Engineer: The target is a CdiI immunity protein domain-containing protein from Nocardioides, possibly just one domain of it. The binder is a nanobody.

Target sequence: MEAVKYLMGAYFHQDWDIDGGLVSDTVSAFLRERRELVMATVDQIGALLEVDLPEGGLDAQLEEWGCQYYAGETDDAYRAWLKDIRDQMRSFLSTSAAS

Starting nanobody: EVQLVESGGGLVQPGGSLTLSCAASGSTFRIHRMAWYRQAPGKKRELVAGILSTGVALYMDSVKGRFTISRDNAKNSVYLQMNSLRAEDTAVYYCAARVLPDGRPHSLSEYWGQGTLVTVSS

Co-folded model of the target and the binder:
Amino acid sequence: MEAVKYLMGAYFHQDWDIDGGLVSDTVSAFLRERRELVMATVDQIGALLEVDLPEGGLDAQLEEWGCQYYAGETDDAYRAWLKDIRDQMRSFLSTSAAS
Amino acid sequence: EVQLVESGGGLVQPGGSLTLSCAASGSTFRIHRMAWYRQAPGKKRELVAGILSTGVALYMDSVKGRFTISRDNAKNSVYLQMNSLRAEDTAVYYCAARVLPDGRPHSLSEYWGQGTLVTVSS
């Protein structure tokens, strides 16, 4: 899960919204990373969404990785947020293929 | 700013009990999660138990059934009841809070107490 950990710690840290930012702006900044990292992140978000965690466990794992984004009071809010991020990355990857 | 003050640490024999307390104070904020972490000498800090504003609690496996976290939202306080203590529970215990300050609806801030020492020794 090193790619997801990097995304959380480097992009969704305590000042992630300093420029009045939308989540989509923060993801757009991350999309400037190497394509291999973006692809790994998409795959690892998918894997993370499949892990069977007790309620609050996803929140705790993201916090451990440095995430300071507040999605809501439940892990389902965080799952929805992760799905939205992944969809933006997938859309980028499909429209920016090396051809 | 938020300040966290822990209390209740001390020396206890194996099989004994302690209750840790942590009170949060400061300017306007909403607490998303309060938690207890611990750090034994030479080890990394680890999550022991956490509790959301809804009352949903999470425990590390080694303390399940022995420790109970509870929360008083009116007092902005969290408690850790530690029963059946073992030598491996010896550590400095830290209170932590993740809060949502006014005017930043999606940005959490993290605050830590100074820690309270728990020693489990015969």

What is the site like?

Analyst: It spans a helix bearing the target's Asp59 and Glu63, and loops that include Gln14 to Asp17 and Cys67 to Glu73. Numbering runs sequentially along each chain, without an antibody scheme. All structures and outcomes here are computed, with no measurements behind them.

Engineer: The first candidate is R98L. In CDR3, Arg98 forms salt bridges with target Asp59 and Glu63 and hydrogen bonds to Gln68 and the Cys67 backbone. Is the variant predicted to bind more strongly?

Analyst: No, it is predicted to bind far more weakly, and no reliable pose emerges. Leucine offers neither charge nor side-chain hydrogen bonds, which probably explains the loss. The starting design remains the baseline.

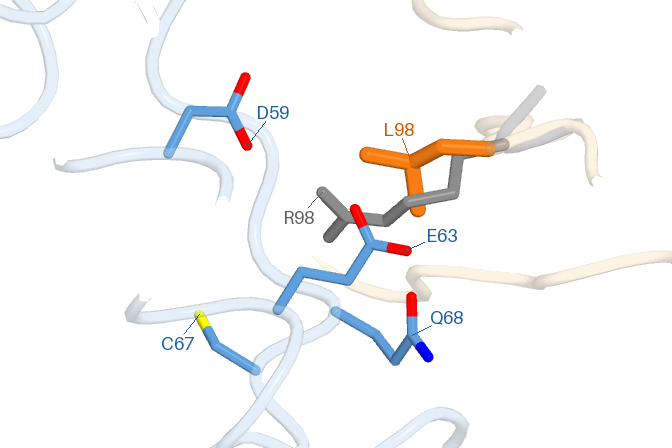
R98L overlaid on the baseline pose near target Asp59, Glu63, Cys67 and Gln68, with the old side chain gray, the new one orange and target residues blue. Only one of the repeated predictions is pictured each time, with dashes for its possible hydrogen bonds; the text counts only contacts that most of the models share.

Engineer: L100I changes a CDR3 leucine resting against target Tyr70. I need a binder at least as good as the baseline. Does it clear that bar?

Analyst: Yes, it is predicted to surpass it, and becomes the baseline. Ile100 still meets target Tyr70, while binder Ser107 trades its hydrogen bond to the target's Gln14 backbone for bonds to Trp16 and Asp17. Isoleucine's branching may reseat the loop.

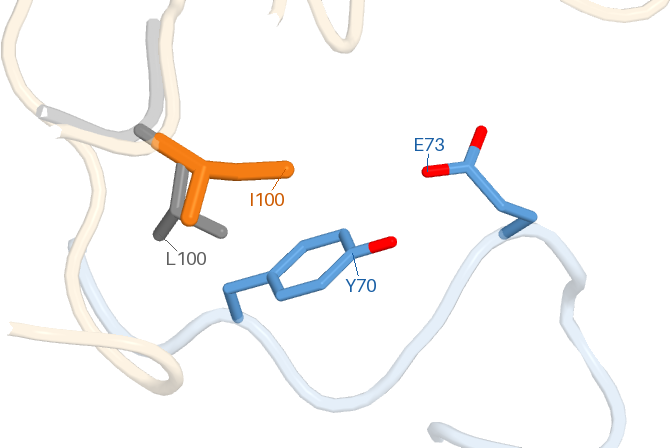
L100I beside target Tyr70 and Glu73.

Engineer: In CDR3, Pro105 grazes target Tyr70, and Ser107 bonds to target Trp16 and Asp17. Is it correct to say P105T+S107R outperforms the baseline?

Analyst: No, it underperforms badly in the prediction, with no dependable placement. Losing proline may loosen the loop, or arginine may crowd serine's spot; the two effects cannot be separated.

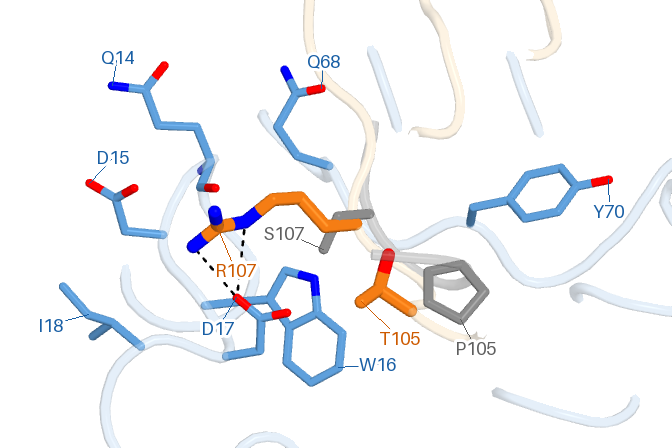
P105T+S107R near target Trp16, Asp17 and Tyr70.

Engineer: R98L comes up again, now alongside Ile100. Binder Arg98 still engages target Asp59, Glu63, Cys67 and Gln68. How does the swap change affinity?

Analyst: It is expected to lower it sharply, again leaving the pose uncertain. Ile100 apparently cannot compensate for that polar network.

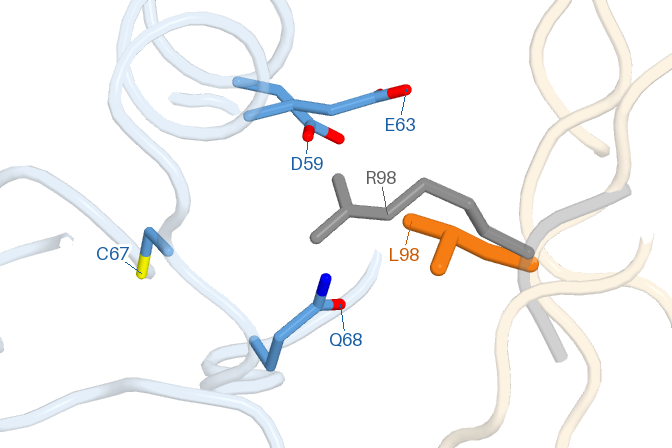
R98L overlaid on the baseline pose near target Asp59, Glu63, Cys67 and Gln68.

Engineer: Arg33 in CDR1 pairs with target Glu63, and Val56 in CDR2 leans on target Glu55. Were the binder to carry R33P+V56A, how would it fare?

Analyst: Likely far worse than the baseline, with no convincing modelled complex. Proline removes a positive charge and may distort the backbone, though this pair alone cannot assign blame.

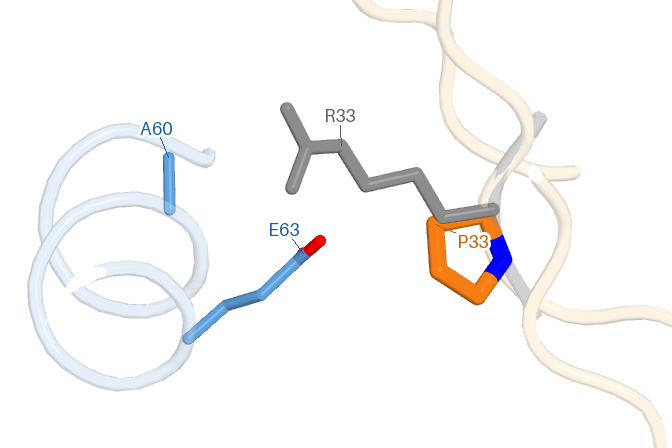
R33P superimposed on the baseline pose beside target Ala60 and Glu63.

Engineer: Binder Ser107 bonds to target Trp16 and Asp17. Its neighbor Leu108 lies against target Gln68, Tyr69 and Tyr70, pairing backbones with Gln68. Where does S107K+L108F land relative to the baseline?

Analyst: Far below it in predicted binding, without a settled pose. Both side chains grow, so this closely fitted stretch may be overfilled.

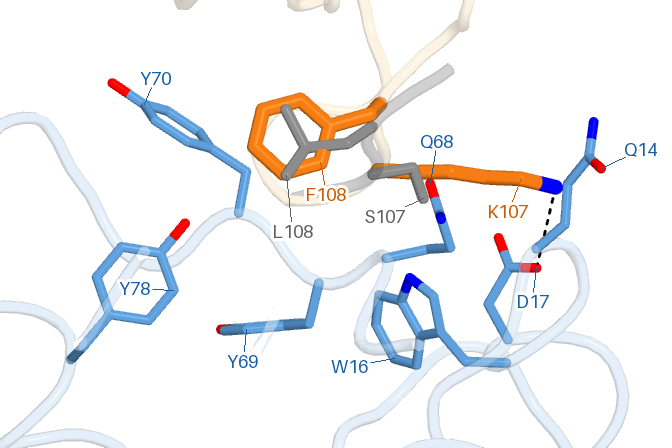
S107K+L108F among target Trp16, Asp17, Gln68, Tyr69 and Tyr70.

Engineer: R98N+I100V replaces the arginine bridging target Asp59 and Glu63 and the isoleucine against target Tyr70. Is it predicted to bind more strongly?

Analyst: No, computed binding is much weaker, and the new contacts are unclear. Short, neutral asparagine cannot form those salt bridges, and valine offers less packing surface. Either could contribute.

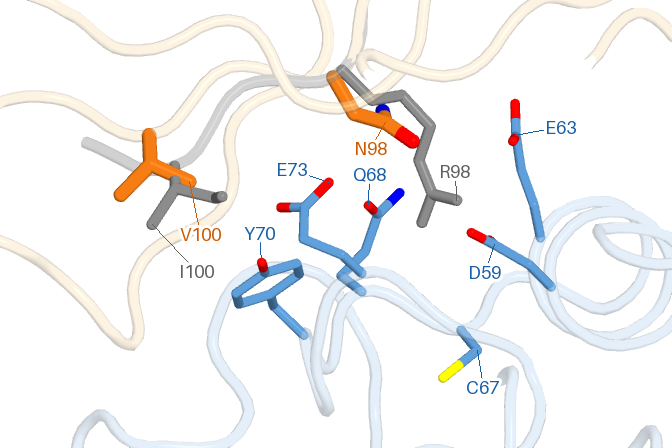
R98N+I100V overlaid on the baseline pose near target Asp59, Glu63 and Tyr70.

Engineer: V56I+R98Y alters the valine touching target Glu55 and that same bridging arginine. Does it at least match the baseline?

Analyst: No, it is predicted to fall far short, with no trustworthy pose. Tyrosine can hydrogen bond but lacks a positive charge. That is a plausible cause, although the bulkier Ile56 may also matter.

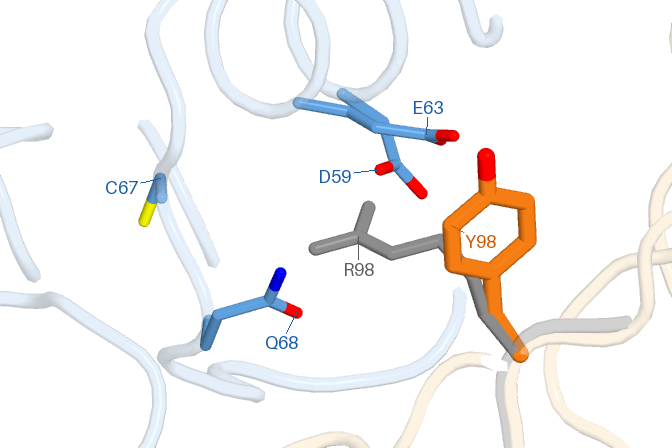
R98Y superimposed on the baseline pose near target Asp59, Glu63, Cys67 and Gln68.

Engineer: Arg30 in CDR1 only brushes target Tyr70 and Glu73, while binder Ile100 sits against that tyrosine. Is it fair to say R30I+I100Y outperforms the baseline?

Analyst: No, it is computed to underperform by a wide margin and cannot be placed reliably. An aromatic ring may be too large at position 100, and losing a positive charge near an acidic surface could also hurt.

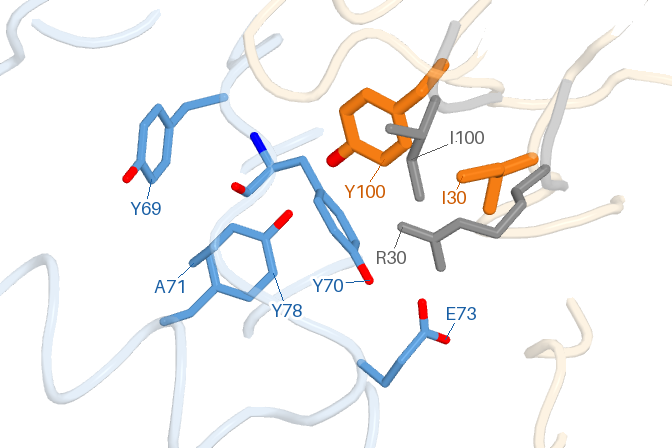
R30I+I100Y overlaid on the baseline pose near target Tyr69, Tyr70 and Glu73.

Engineer: Leu58 in CDR2 covers target Pro54 and Gly56. How does L58E change affinity?

Analyst: The prediction is a steep drop, with no clear bound arrangement. Glutamate probably spoils a nonpolar contact while bringing negative charge close to target Glu55.

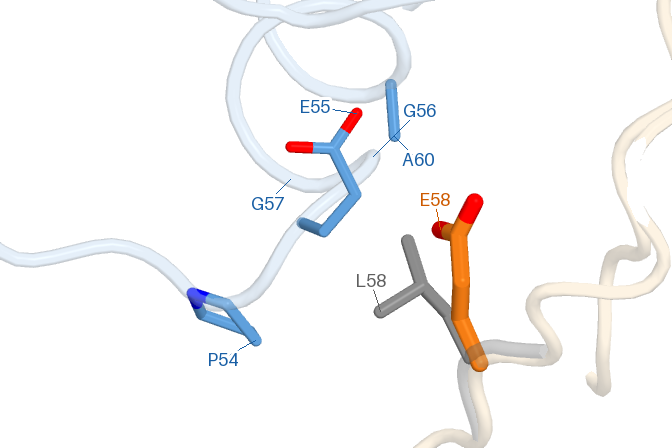
L58E superimposed on the baseline pose beside target Pro54, Glu55 and Gly56.

Engineer: In CDR3, Arg104 pairs with target Asp17 and bonds to the Gln14 backbone. Binder His106 rests on target Tyr69 and bonds to the Tyr70 backbone. How would a binder carrying R104N+H106Q fare?

Analyst: Likely far worse, and the modelled pose is unreliable. Asparagine gives up the salt bridge, and glutamine lacks histidine's flat ring. Either loss might unseat the loop.

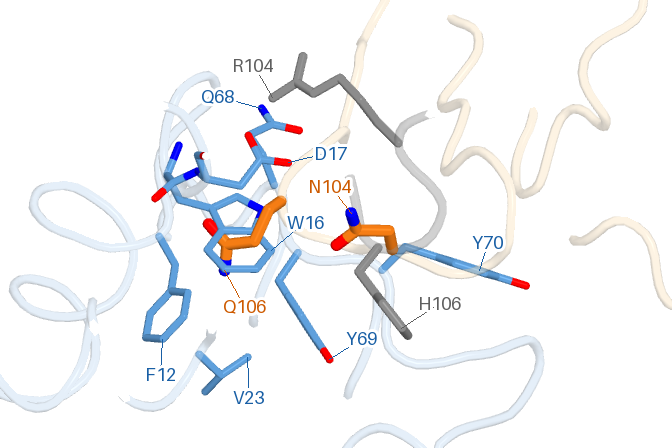
R104N+H106Q overlaid on the baseline pose near target Trp16, Asp17, Tyr69 and Tyr70.

Engineer: Ser53 in CDR2 hydrogen bonds to target Glu73. Where does S53K land?

Analyst: Far below the baseline in the prediction, with its placement unresolved. Lysine would seem to suit a nearby glutamate, so the contacts offer no clear explanation. Its long side chain may simply fit poorly.

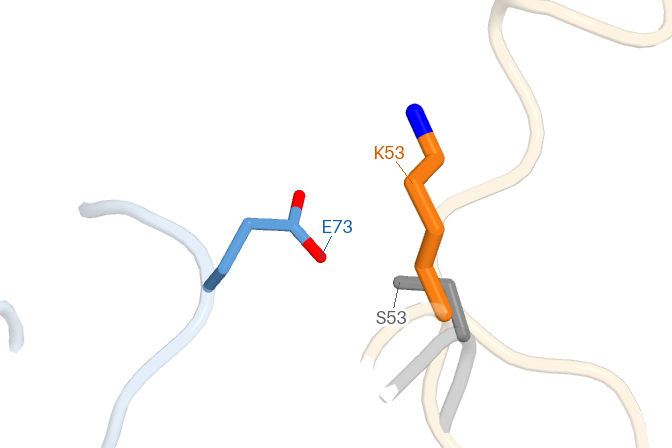
S53K beside target Glu73.

Engineer: His32 in CDR1 bonds to target Asp59 and nestles against it and Tyr70. Is H32N predicted to bind more strongly?

Analyst: No, predicted binding is weaker. Asn32 only skims target Tyr70, and binder Arg98 loses its packing against target Glu63 and its bonds to Cys67 and Gln68. The histidine ring may help hold that arginine in position.

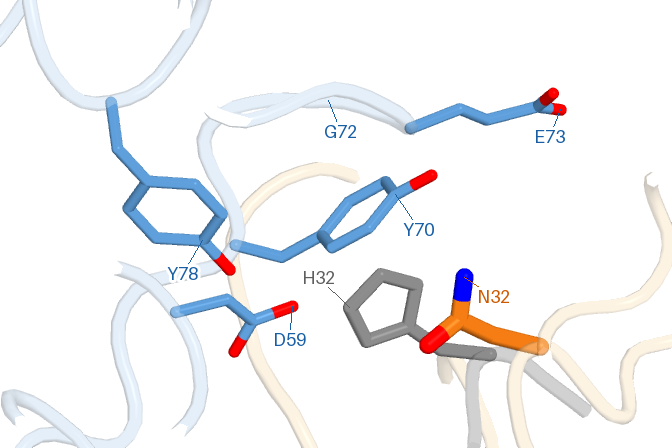
H32N near target Asp59, Tyr70 and Glu73.

Engineer: S53H+E110K replaces the serine bonded to target Glu73 and a CDR3 glutamate lying close to target Glu63. Does it clear the bar set by the baseline?

Analyst: Yes, it is predicted to surpass it, and both swaps join L100I in the baseline. Lys110 lies against target Glu63 and forms a salt bridge with it, while His53 makes no lasting contact. Turning repulsion into attraction is a plausible reason, but neither swap is tested alone. The serine's hydrogen bond appears dispensable in this combination.

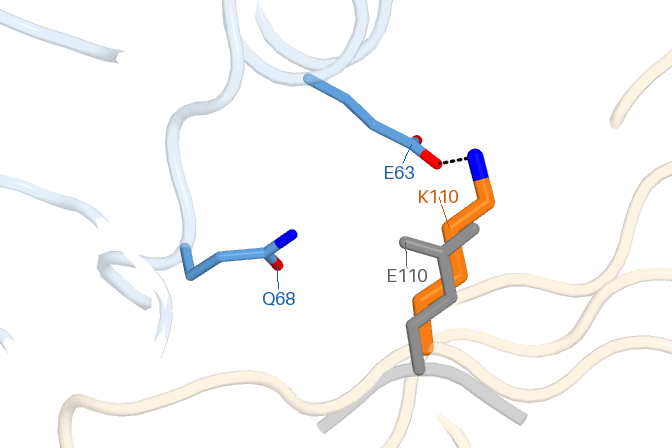
E110K beside target Glu63 and Gln68.

Engineer: R33K+V56A changes the arginine paired with target Glu63 and the valine against target Glu55. Is it correct to say it outperforms the baseline?

Analyst: Correct, it does in the prediction, and both swaps carry forward. Lys33 bridges target Asp59 and Glu63, binder Arg98 gives up its bridge to Asp59, and Ala56 still touches target Glu55. The charges may be better shared this way, though the credit cannot be divided. Since alanine is tolerated here, proline looks the likelier problem in R33P+V56A.

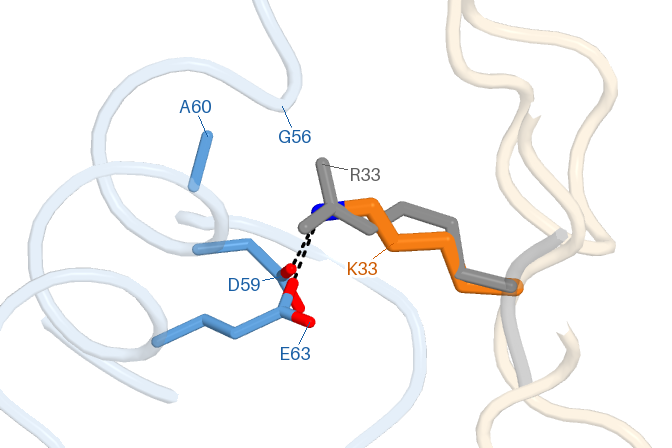
R33K near target Asp59, Ala60 and Glu63.

Engineer: Thr54 in CDR2 contacts target Glu73, and binder Arg98 now engages target Glu63, Cys67 and Gln68. How does T54P+R98Y change affinity?

Analyst: It is expected to lower it. Pro54 has no persistent contact. Tyr98 touches and hydrogen bonds to target Glu63, but arginine's salt bridge and other bonds are gone. Binder His32 also stops packing against target Asp59, and binder Lys33 loses its bridge to Glu63. The pair seems to weaken the whole network around the acidic helix.

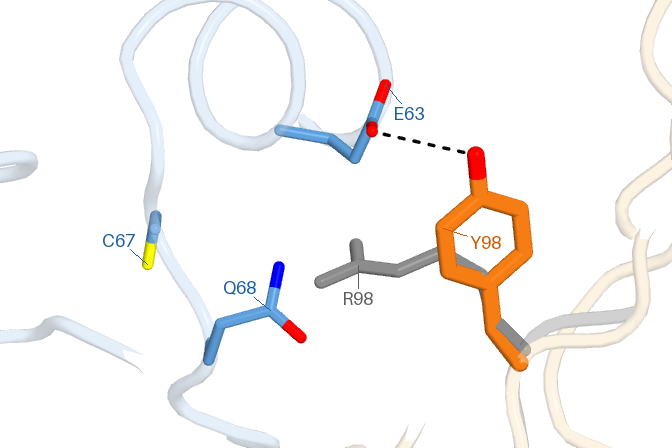
R98Y beside target Glu63, Cys67 and Gln68.

Engineer: Binder His106 lies against target Trp16 and Tyr69, bonding to Trp16 and the Tyr70 backbone. Binder Leu108 runs along target Gln68 to Tyr70. Were the binder to carry H106Y+L108H, how would it fare?

Analyst: Likely far worse, with no credible computed pose. Tyrosine may be too large for histidine's niche, and a polar ring may replace leucine poorly.

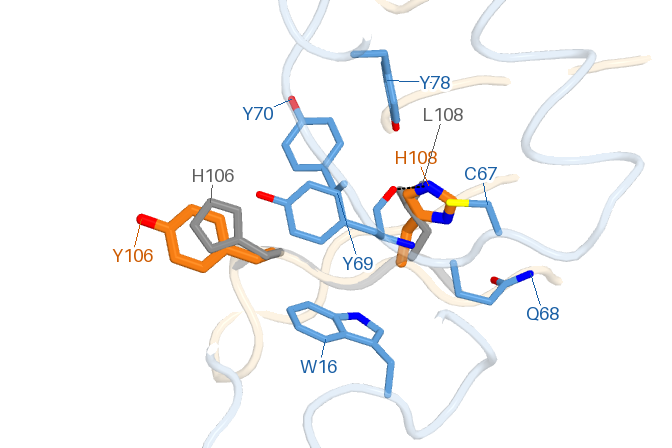
H106Y+L108H among target Trp16, Gln68, Tyr69 and Tyr70.

Engineer: Which design is best overall?

Analyst: The one carrying R33K+S53H+V56A+L100I+E110K. It is predicted to bind far better than the start, with moderate confidence in its modelled interface.

Final sequence: EVQLVESGGGLVQPGGSLTLSCAASGSTFRIHKMAWYRQAPGKKRELVAGILHTGAALYMDSVKGRFTISRDNAKNSVYLQMNSLRAEDTAVYYCAARVIPDGRPHSLSKYWGQGTLVTVSS

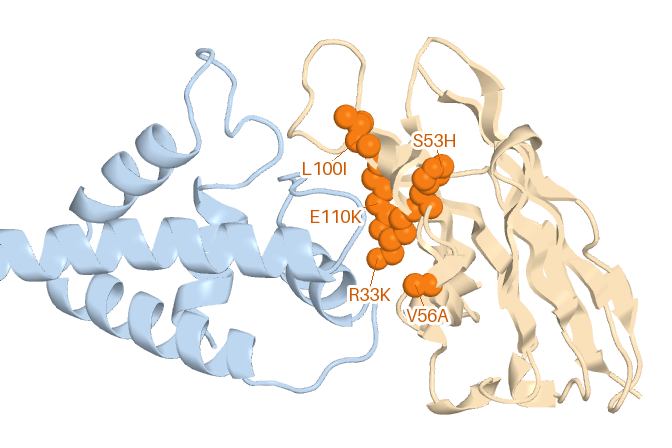
The whole final complex, with the target pale blue, the binder pale orange and side chains that differ from the start as orange spheres.

Engineer: What does this target want from a binder?

Analyst: The predictions favor positive charge facing target Asp59 and Glu63, supplied by binder Lys33, Arg98 and Lys110, with His32 alongside. Arg98 has the firmest support, since every candidate replacing it fares worse. Each lysine arrives with a second swap, so its individual benefit is inferred.

They also favor a closely fitted CDR3: aliphatic Ile100 and Leu108 against target Tyr70, the His106 ring against target Trp16 and Tyr69, and charged Arg104 and small, polar Ser107 at target Asp17. In CDR2, they favor nonpolar Leu58 over target Pro54 and Gly56, while alanine suffices at binder position 56.

They disfavor neutral replacements for binder Arg98, asparagine at 32, glutamate at 58 and, judging only from paired swaps, proline at 33 and bulkier residues at 100 or 106 to 108. Positive charge also needs the proper place: despite the acidic site, candidates with lysine at 53, or lysine or arginine at 107, are predicted to fare far worse.